# A minibinder against an archaeal 3,4-dihydroxy-2-butanone 4-phosphate synthase

The target is 3,4-dihydroxy-2-butanone 4-phosphate synthase from Archaea.

Target sequence: MEDEVQAAVDAFKNGKPVCLFDSEKREGETDLLFPGQCAEPKTMRQLRLDCGGLLFLAIGHDVGERFSLPFLQDLHTHPALVNQHNVLNHLVTNDLRYDARSAFTLSLNHRKTYTGITDHDRALTTRRFAELTEELIQAEVSGEAAQVALGKEFRTPGHIPVCRETEGGLSRRQGHTELAVGLARLAGMTPVVIGAEMLQPDGDNALSVSDARAWAKERNIPFLEGAQLIDALGI

Starting binder sequence: NDLSEPEEMFAEILVMEYKNPKKRKEYRKEAVEMMKEFKKELKENEESGGGEDSEEEAKKLRRELISQFRDLKRAIRSQ

Backbone model:
Amino acid sequence: MEDEVQAAVDAFKNGKPVCLFDSEKREGETDLLFPGQCAEPKTMRQLRLDCGGLLFLAIGHDVGERFSLPFLQDLHTHPALVNQHNVLNHLVTNDLRYDARSAFTLSLNHRKTYTGITDHDRALTTRRFAELTEELIQAEVSGEAAQVALGKEFRTPGHIPVCRETEGGLSRRQGHTELAVGLARLAGMTPVVIGAEMLQPDGDNALSVSDARAWAKERNIPFLEGAQLIDALGI
Amino acid sequence: NDLSEPEEMFAEILVMEYKNPKKRKEYRKEAVEMMKEFKKELKENEESGGGEDSEEEAKKLRRELISQFRDLKRAIRSQ
């Protein structure tokens, strides 16, 4: 394994963040990523203050299957819903630059959150979702039992947007969700990752790859490109 | 819903309130290990044969797990 990739894996296993740049051929954006199972209020604070992008919880395709979490696009195009809410016909997502479909699934709050939006509440939602996922994987609990367990702790809609890895993962799509899940898998961690896009603190656009690298270097945070991760996974 | 009794009790244990938050990880881990052992024994029983003896052993394994989960719930509540 490449030394930079090994350093990122080691950091991630210890609950430390990793910067991950997708590709100049895609969005050209860098995410700051933490393992979901290690999320704390300070994790959310760093994502809020140092990144400023959309907070997202990236989950493996298999995690979405375990909980029966639909892609929102599939839900929004279902005939029963479109027949009741014709606006869904007009809002269809069919013009994405890099992908055939959106990665969004149902957003979540933990039922014990107060407002759901604070660093404390979002850390609770994130960490418990990751912990529940791993508990169910280890106990070999799936299907309706997993769905019921999710419903006992969580509700939708919530303040944590959730993005689901496409079926086939990085072999099919090299987006932010697939890269985040891929990192967790390479590190042997539960495929539940919390992150946010890094934006310019004093501008209107995404933080450049060179500025993101400099930011990470100053803080001893590992920086990976999507291609390095894909090569390490043997894809 | 159509949950088996052991899986329903498992889900309940994962969400129970804990008087001592430091012990919550330990109790959840214990429940996970009980379920893993149950699944392993059930699979071994199925692989060793079928018929009435296999069905009786499966029922016994389920009853034992239910009893273990009841004891665990009591321990959690007494903390």

All structures and binding outcomes described here are computed, and none comes from an experiment.

## The binder's second helix and its neighbours

The first trial makes K36R and K43R in the binder's second helix. Lys36 rests against target Gln138, while Lys43 has no lasting contact with the target. The variant is predicted to bind more tightly and becomes the baseline, the design on which further mutations are made. Arg36 keeps the same partner, and Arg43 forms a salt bridge with target Glu140. That new charge pair is the likelier source of the gain, though neither mutation is tested alone.

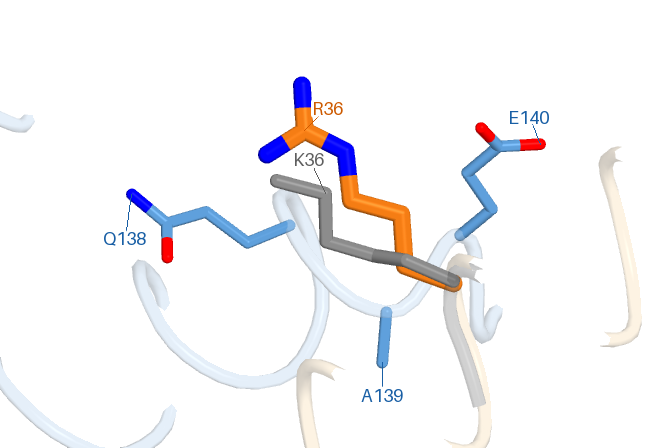
K36R beside target Gln138, Ala139 and Glu140, with the old side chain in gray, the new one in orange and target residues in blue. These views use one predicted model apiece and draw its polar contacts as dashes; some don't hold up in repeat predictions, and the text doesn't count them.

The next trial combines L14H and R28E. Leu14, in the first helix, grazes target Leu132, Glu135, Leu136 and Glu153; Arg28 lies against target Arg128 despite their shared charge. Predicted binding is much weaker, and the baseline stands. No reliable bound arrangement emerges. Histidine may be too polar beside the target's leucines, or glutamate may be repelled by target Glu135.

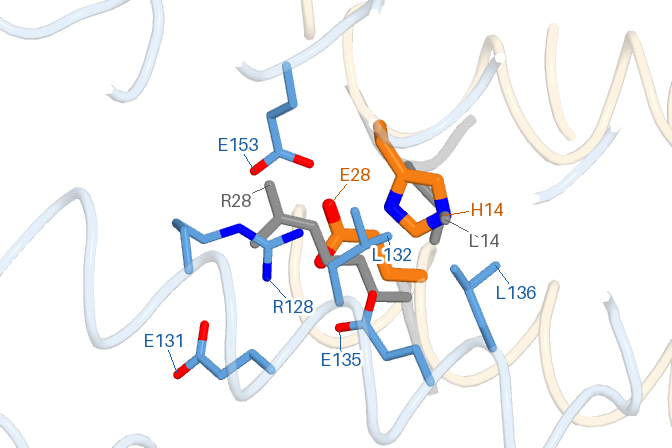
L14H and R28E with target Arg128, Glu131, Leu132, Glu135, Leu136 and Glu153.

D2R and R28D each reverse a charge that sits near a like one. Asp2 has a backbone hydrogen bond to target Glu144, and Arg28 adjoins target Arg128. This variant is predicted to bind far more weakly and is discarded. Its placement on the target is uncertain. Both acidic replacements of Arg28 accompany losses, suggesting that one nearby like charge is a poor guide to what a position needs.

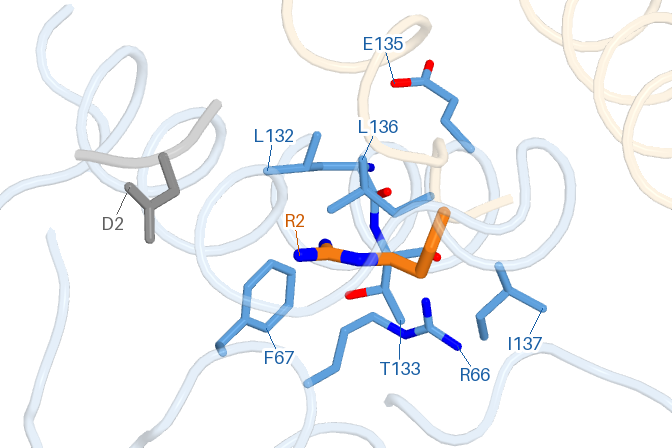
D2R, overlaid on the earlier design's pose, with target residues including Arg66, Phe67, Leu132 and Leu136.

E8M replaces a first-helix glutamate with no steady partner, while R36K restores lysine where Arg36 meets target Gln138. The pair is predicted to bind more tightly, and both mutations enter the baseline. Met8 lies against target Ala145 and Val148, and Lys36 hydrogen bonds to target Gln138. The binder's Glu7, Phe10 and Ala11 gain contacts with target Val141, Leu136 and Ala145 respectively, as Asp2 and Leu3 lose some of theirs. Methionine plausibly helps by covering nonpolar surface that glutamate suits poorly.

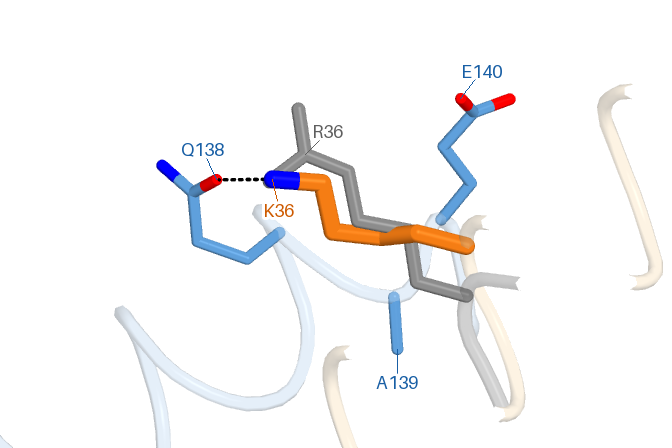
R36K with target Gln138, Ala139 and Glu140.

V15I enlarges a side chain touching target Ala149, Lys152 and Glu153, and R28W replaces the arginine beside target Arg128 and Glu135. Much weaker binding is predicted, so neither is kept. Ile15 retains its partners, Trp28 touches target Arg128, Glu131 and Glu135, and the binder's Lys25 gains a salt bridge to target Glu131. The binder's Met35, however, leaves target Val141. The added bulk may shift the helices, so that new contacts come at the expense of fit.

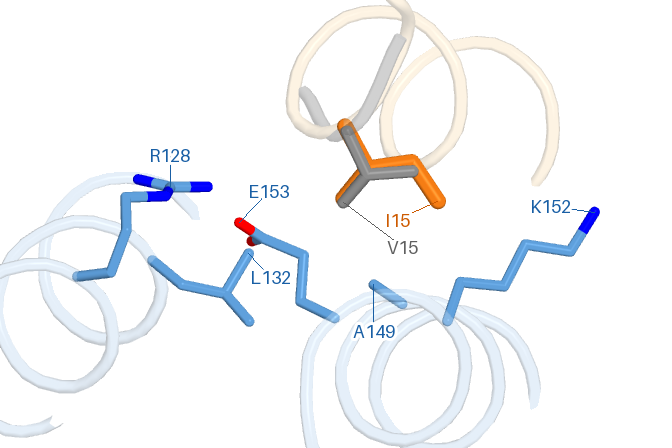
V15I with target Arg128, Leu132, Ala149, Lys152 and Glu153.

## The edge around target Gln138 and Glu140

K36R now returns alongside R43L. Lys36 hydrogen bonds to target Gln138, and Arg43 pairs with target Glu140. The variant is predicted to bind much more weakly, leaving the baseline unchanged. Arg36 touches the glutamine without the hydrogen bond, Leu43 finds no steady partner, and the binder's Ala11 loses target Ala145. Since Arg36 also appears in an earlier improvement, the missing salt bridge is the stronger suspect.

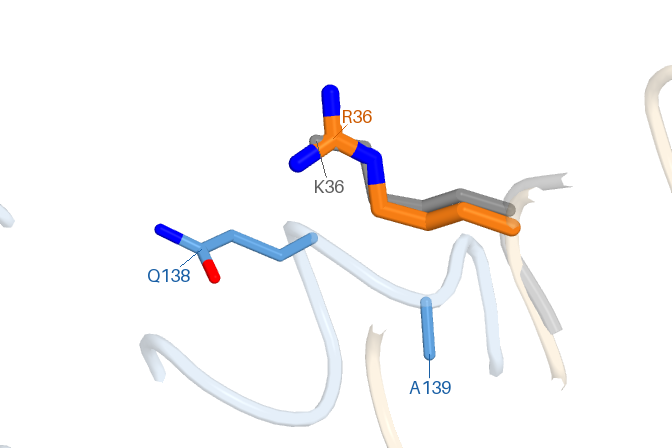
K36R with target Gln138 and Ala139.

E7P and R43S alter Glu7, which leans on target Val141, and the arginine paired with target Glu140. Predicted binding weakens sharply, and both are dropped. The complex has no dependable model, but serine cannot supply the positive charge, and proline may distort the first helix.

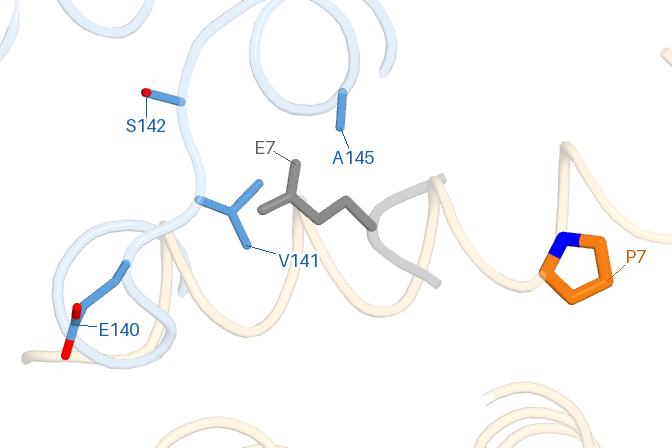
E7P, overlaid on the earlier design's pose, with target Glu140, Val141, Ser142 and Ala145.

## The binder's first helix and the surfaces around it

The following trial pairs M8F with F10N. Met8 covers target Ala145 and Val148, while Phe10 contacts target Leu136, Ala139 and Val141. The result is predicted to bind far more weakly and is set aside. No bound position can be assigned with confidence. Small, polar asparagine is probably a poor substitute for a ring on this hydrophobic patch, although a rigid Phe8 could also interfere.

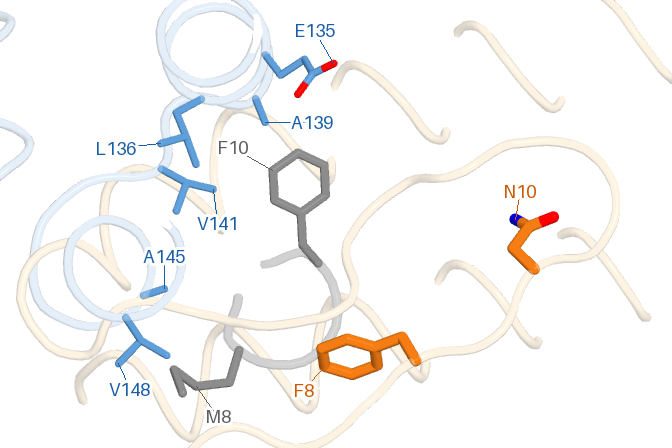
M8F and F10N, overlaid on the earlier design's pose, with target Glu135, Leu136, Ala139, Val141, Ala145 and Val148.

E17Q and K39I remove two charges. The binder's loop residue Glu17 forms a salt bridge with target Lys112, and Lys39 lies along target Glu140, hydrogen bonding to its backbone. Binding is predicted to be much weaker, and the baseline holds. The variant has no well-defined docking. Glutamine cannot form the charge pair and isoleucine's side chain cannot donate a hydrogen bond, so either could contribute.

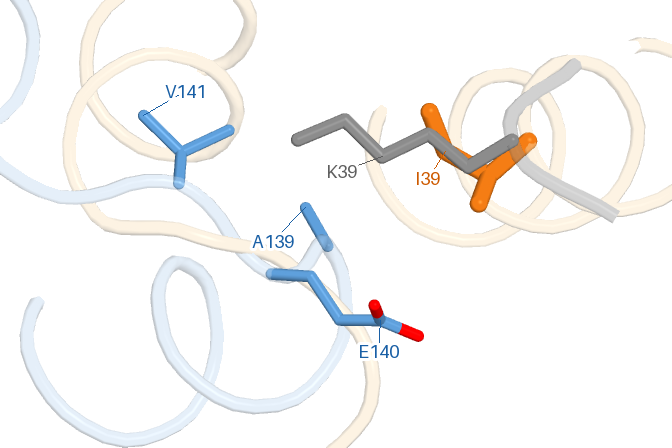
K39I, overlaid on the earlier design's pose, with target Ala139, Glu140 and Val141.

V15T and E41K come next. Val15 meets target Ala149, Lys152 and Glu153, whereas Glu41 has no steady target contact. This design is predicted to bind more tightly and becomes the baseline. Thr15 keeps the same neighbours, and Lys41 also lacks a partner. The binder's Ala11 gains target Ala149 and Arg28 closes against target Arg128, while Leu14 trades target Leu132 and Leu136 for a backbone hydrogen bond to that same target arginine. Threonine may suit the charged surroundings while preserving valine's shape, but a longer-range effect of Lys41 remains possible.

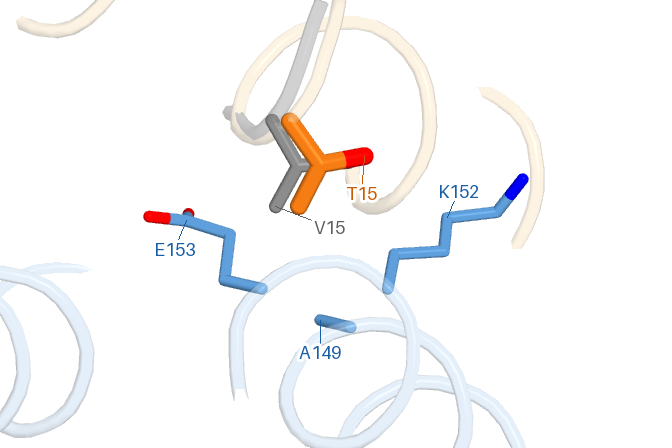
V15T with target Ala149, Lys152 and Glu153.

F10M and R28Y change the ring on target Leu136, Ala139 and Val141 and the arginine against target Arg128 and Glu135. The variant is predicted to bind much more weakly and is not retained. Met10 no longer reaches target Leu136, and Tyr28 keeps only target Glu135, although Leu14 regains both target leucines. Thinner hydrophobic coverage and the loss of a positive charge beside the glutamate are both plausible causes.

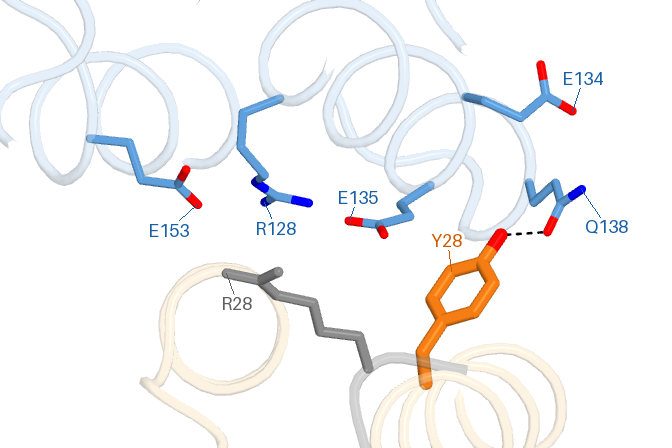
R28Y with target Arg128, Glu134, Glu135, Gln138 and Glu153.

E7Y and L14Y introduce two aromatic rings. Glu7 touches target Val141; Leu14 touches target Glu135 and has its backbone bond to target Arg128. Far weaker binding is predicted, and the baseline stays. Tyr7 keeps its partner, and Tyr14 reaches target Leu132 and Ala149 and hydrogen bonds to target Glu135. Yet the binder's Met8 loses target Val148, and Ala11 and Thr15 lose target Ala149, suggesting that the rings displace the helix.

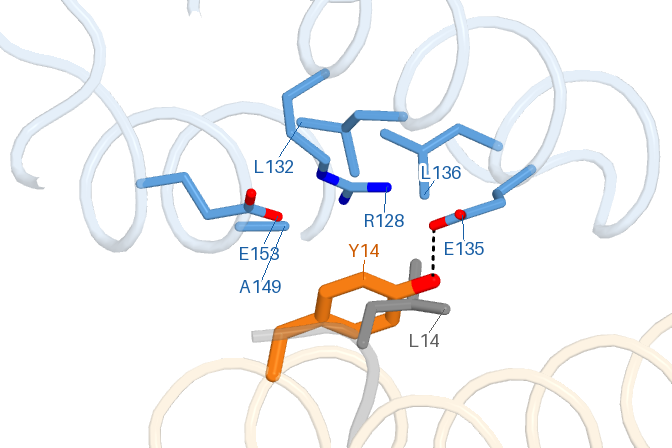
L14Y with target Arg128, Leu132, Glu135, Leu136, Ala149 and Glu153.

N1S changes the unengaged first residue, and L14V shortens the leucine beside target Arg128 and Glu135. Predicted binding is about the same, so the baseline is retained. Ser1 remains free, and Val14 keeps the backbone bond but leaves target Glu135, which Phe10 now touches. A bond made through the backbone presumably tolerates a smaller side chain.

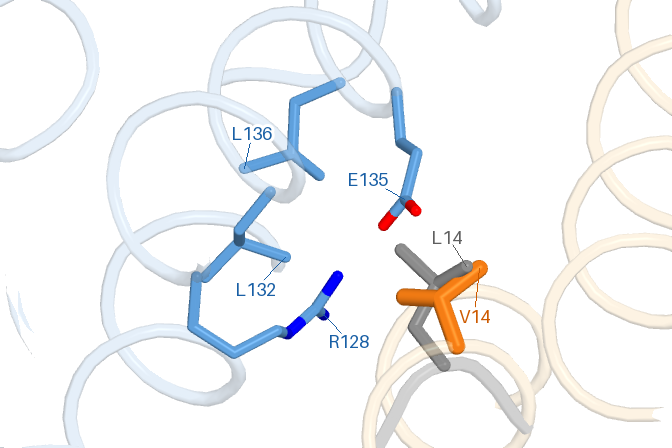
L14V with target Arg128, Leu132, Glu135 and Leu136.

## Where both helices meet target residues 128 to 149

R28Q and K39Q neutralize two positive charges. Arg28 contacts target Arg128 and Glu135, and Lys39 hydrogen bonds to the backbone of target Ala139 and Glu140. The pair is predicted to bind much more weakly and is rejected. Gln39 preserves both bonds, while Gln28 only brushes its neighbours. This points toward Arg28's reach and charge, though losing lysine's charge near target Glu140 may also matter.

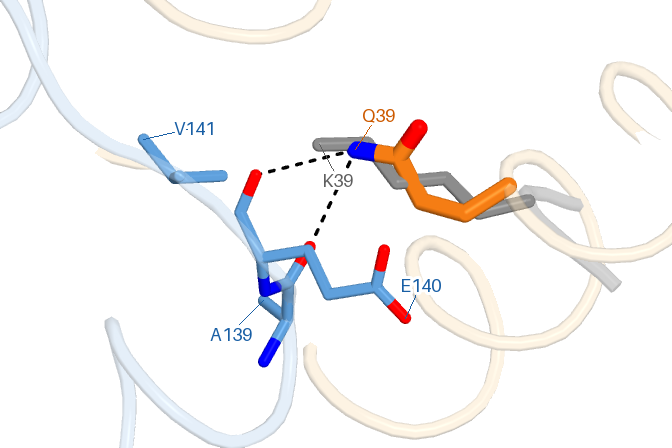
K39Q with target Ala139, Glu140 and Val141.

A11F and K39D replace an alanine nestled against target Ala145 and Ala149 and the lysine bonded to the backbone of target Ala139 and Glu140. Predicted binding is again far weaker, and neither mutation survives. No trustworthy complex is obtained. Phenylalanine probably lacks room where the helices approach so closely, and aspartate would face the like charge of target Glu140.

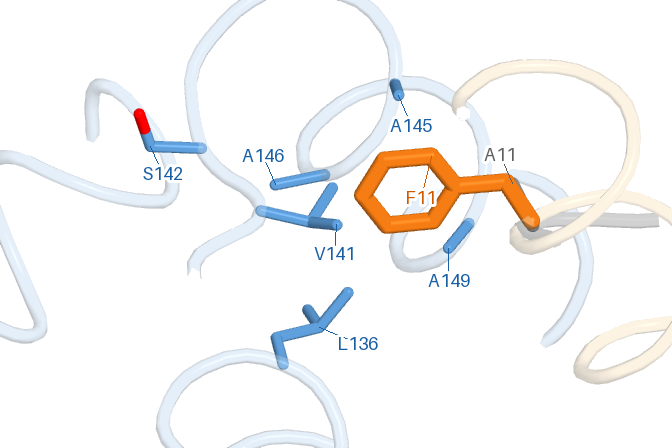
A11F, overlaid on the earlier design's pose, with target Leu136, Val141, Ser142, Ala145, Ala146 and Ala149.

E7M and K36S act on the residues touching target Val141 and Gln138, respectively. The variant is predicted to bind much more weakly, and the baseline remains. Met7 adds target Ala145, and Ser36 hydrogen bonds to the backbone of target Gln138, but Lys39 loses its bond to target Ala139. These modest changes do not readily explain so large a loss.

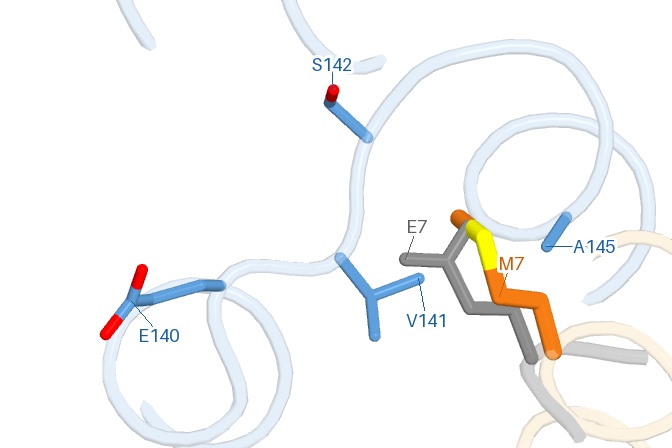
E7M with target Glu140, Val141, Ser142 and Ala145.

## The region near target Lys112 and Arg128

L14V recurs with K25R. Leu14 adjoins target Arg128 and Glu135, and Lys25 has no steady partner. The variant is predicted to bind about as tightly as the baseline and is not adopted. Val14 again keeps its backbone bond while Phe10 picks up target Glu135. Arg25 makes no lasting contact, which probably explains its apparent indifference.

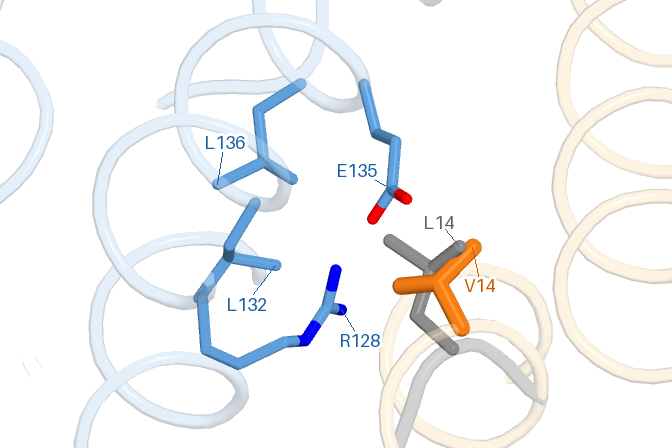
L14V with target Arg128, Leu132, Glu135 and Leu136.

L14V is then paired with E17P, altering the leucine at target Arg128 and Glu135 and the glutamate paired with target Lys112. Predicted binding is essentially unchanged, and the baseline stays. Val14 holds its backbone bond, Pro17 has no steady partner, and Met35 loses target Val141. The salt bridge thus appears dispensable here, making K39I the likelier cause of the earlier loss with E17Q.

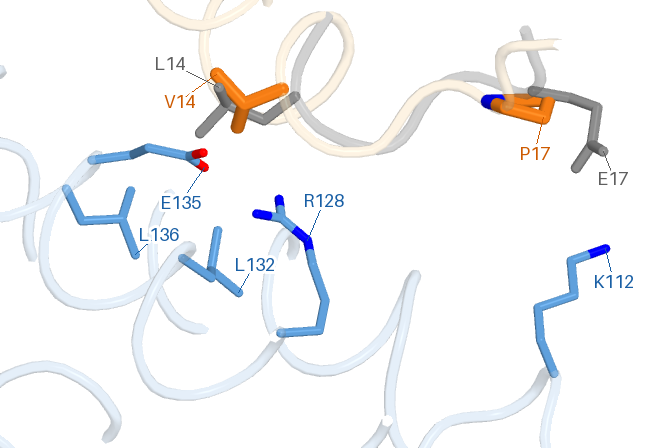
L14V and E17P with target Lys112, Arg128, Leu132, Glu135 and Leu136.

## What the target wants from a binder

The best design carries E8M, V15T, E41K and K43R. Its interface is confidently modelled, and it is predicted to bind far more tightly than the starting binder.

Final binder sequence: NDLSEPEMMFAEILTMEYKNPKKRKEYRKEAVEMMKEFKKKLRENEESGGGEDSEEEAKKLRRELISQFRDLKRAIRSQ

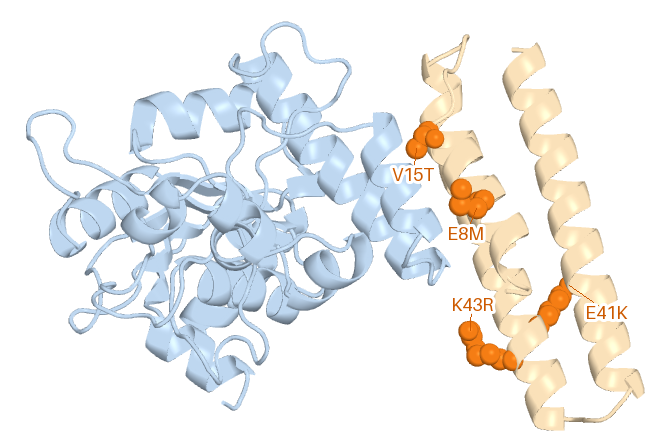
The whole final complex, with the target in pale blue, the binder in pale orange and side chains that differ from the start as orange spheres.

The predictions favor close nonpolar coverage of target Leu136, Ala139, Val141, Ala145, Val148 and Ala149. The binder supplies it with an aromatic Phe10, a flexible Met8 and a small Ala11, supported by Met35. Beside these, binder position 14 accepts leucine or valine, and compact, polar threonine suits position 15.

Along the second helix, the predictions favor long, positive side chains: Arg28 near target Glu135, Lys36 at target Gln138, and Lys39 and Arg43 at target Glu140. Binder positions 1, 17 and 25 appear more permissive.

Because mutations come in pairs, individual preferences remain inferences. The pattern argues against large rings at binder positions 11 and 14, against replacing Glu7 or Phe10, and against removing those positive charges, even Arg28 with its like-charged neighbour.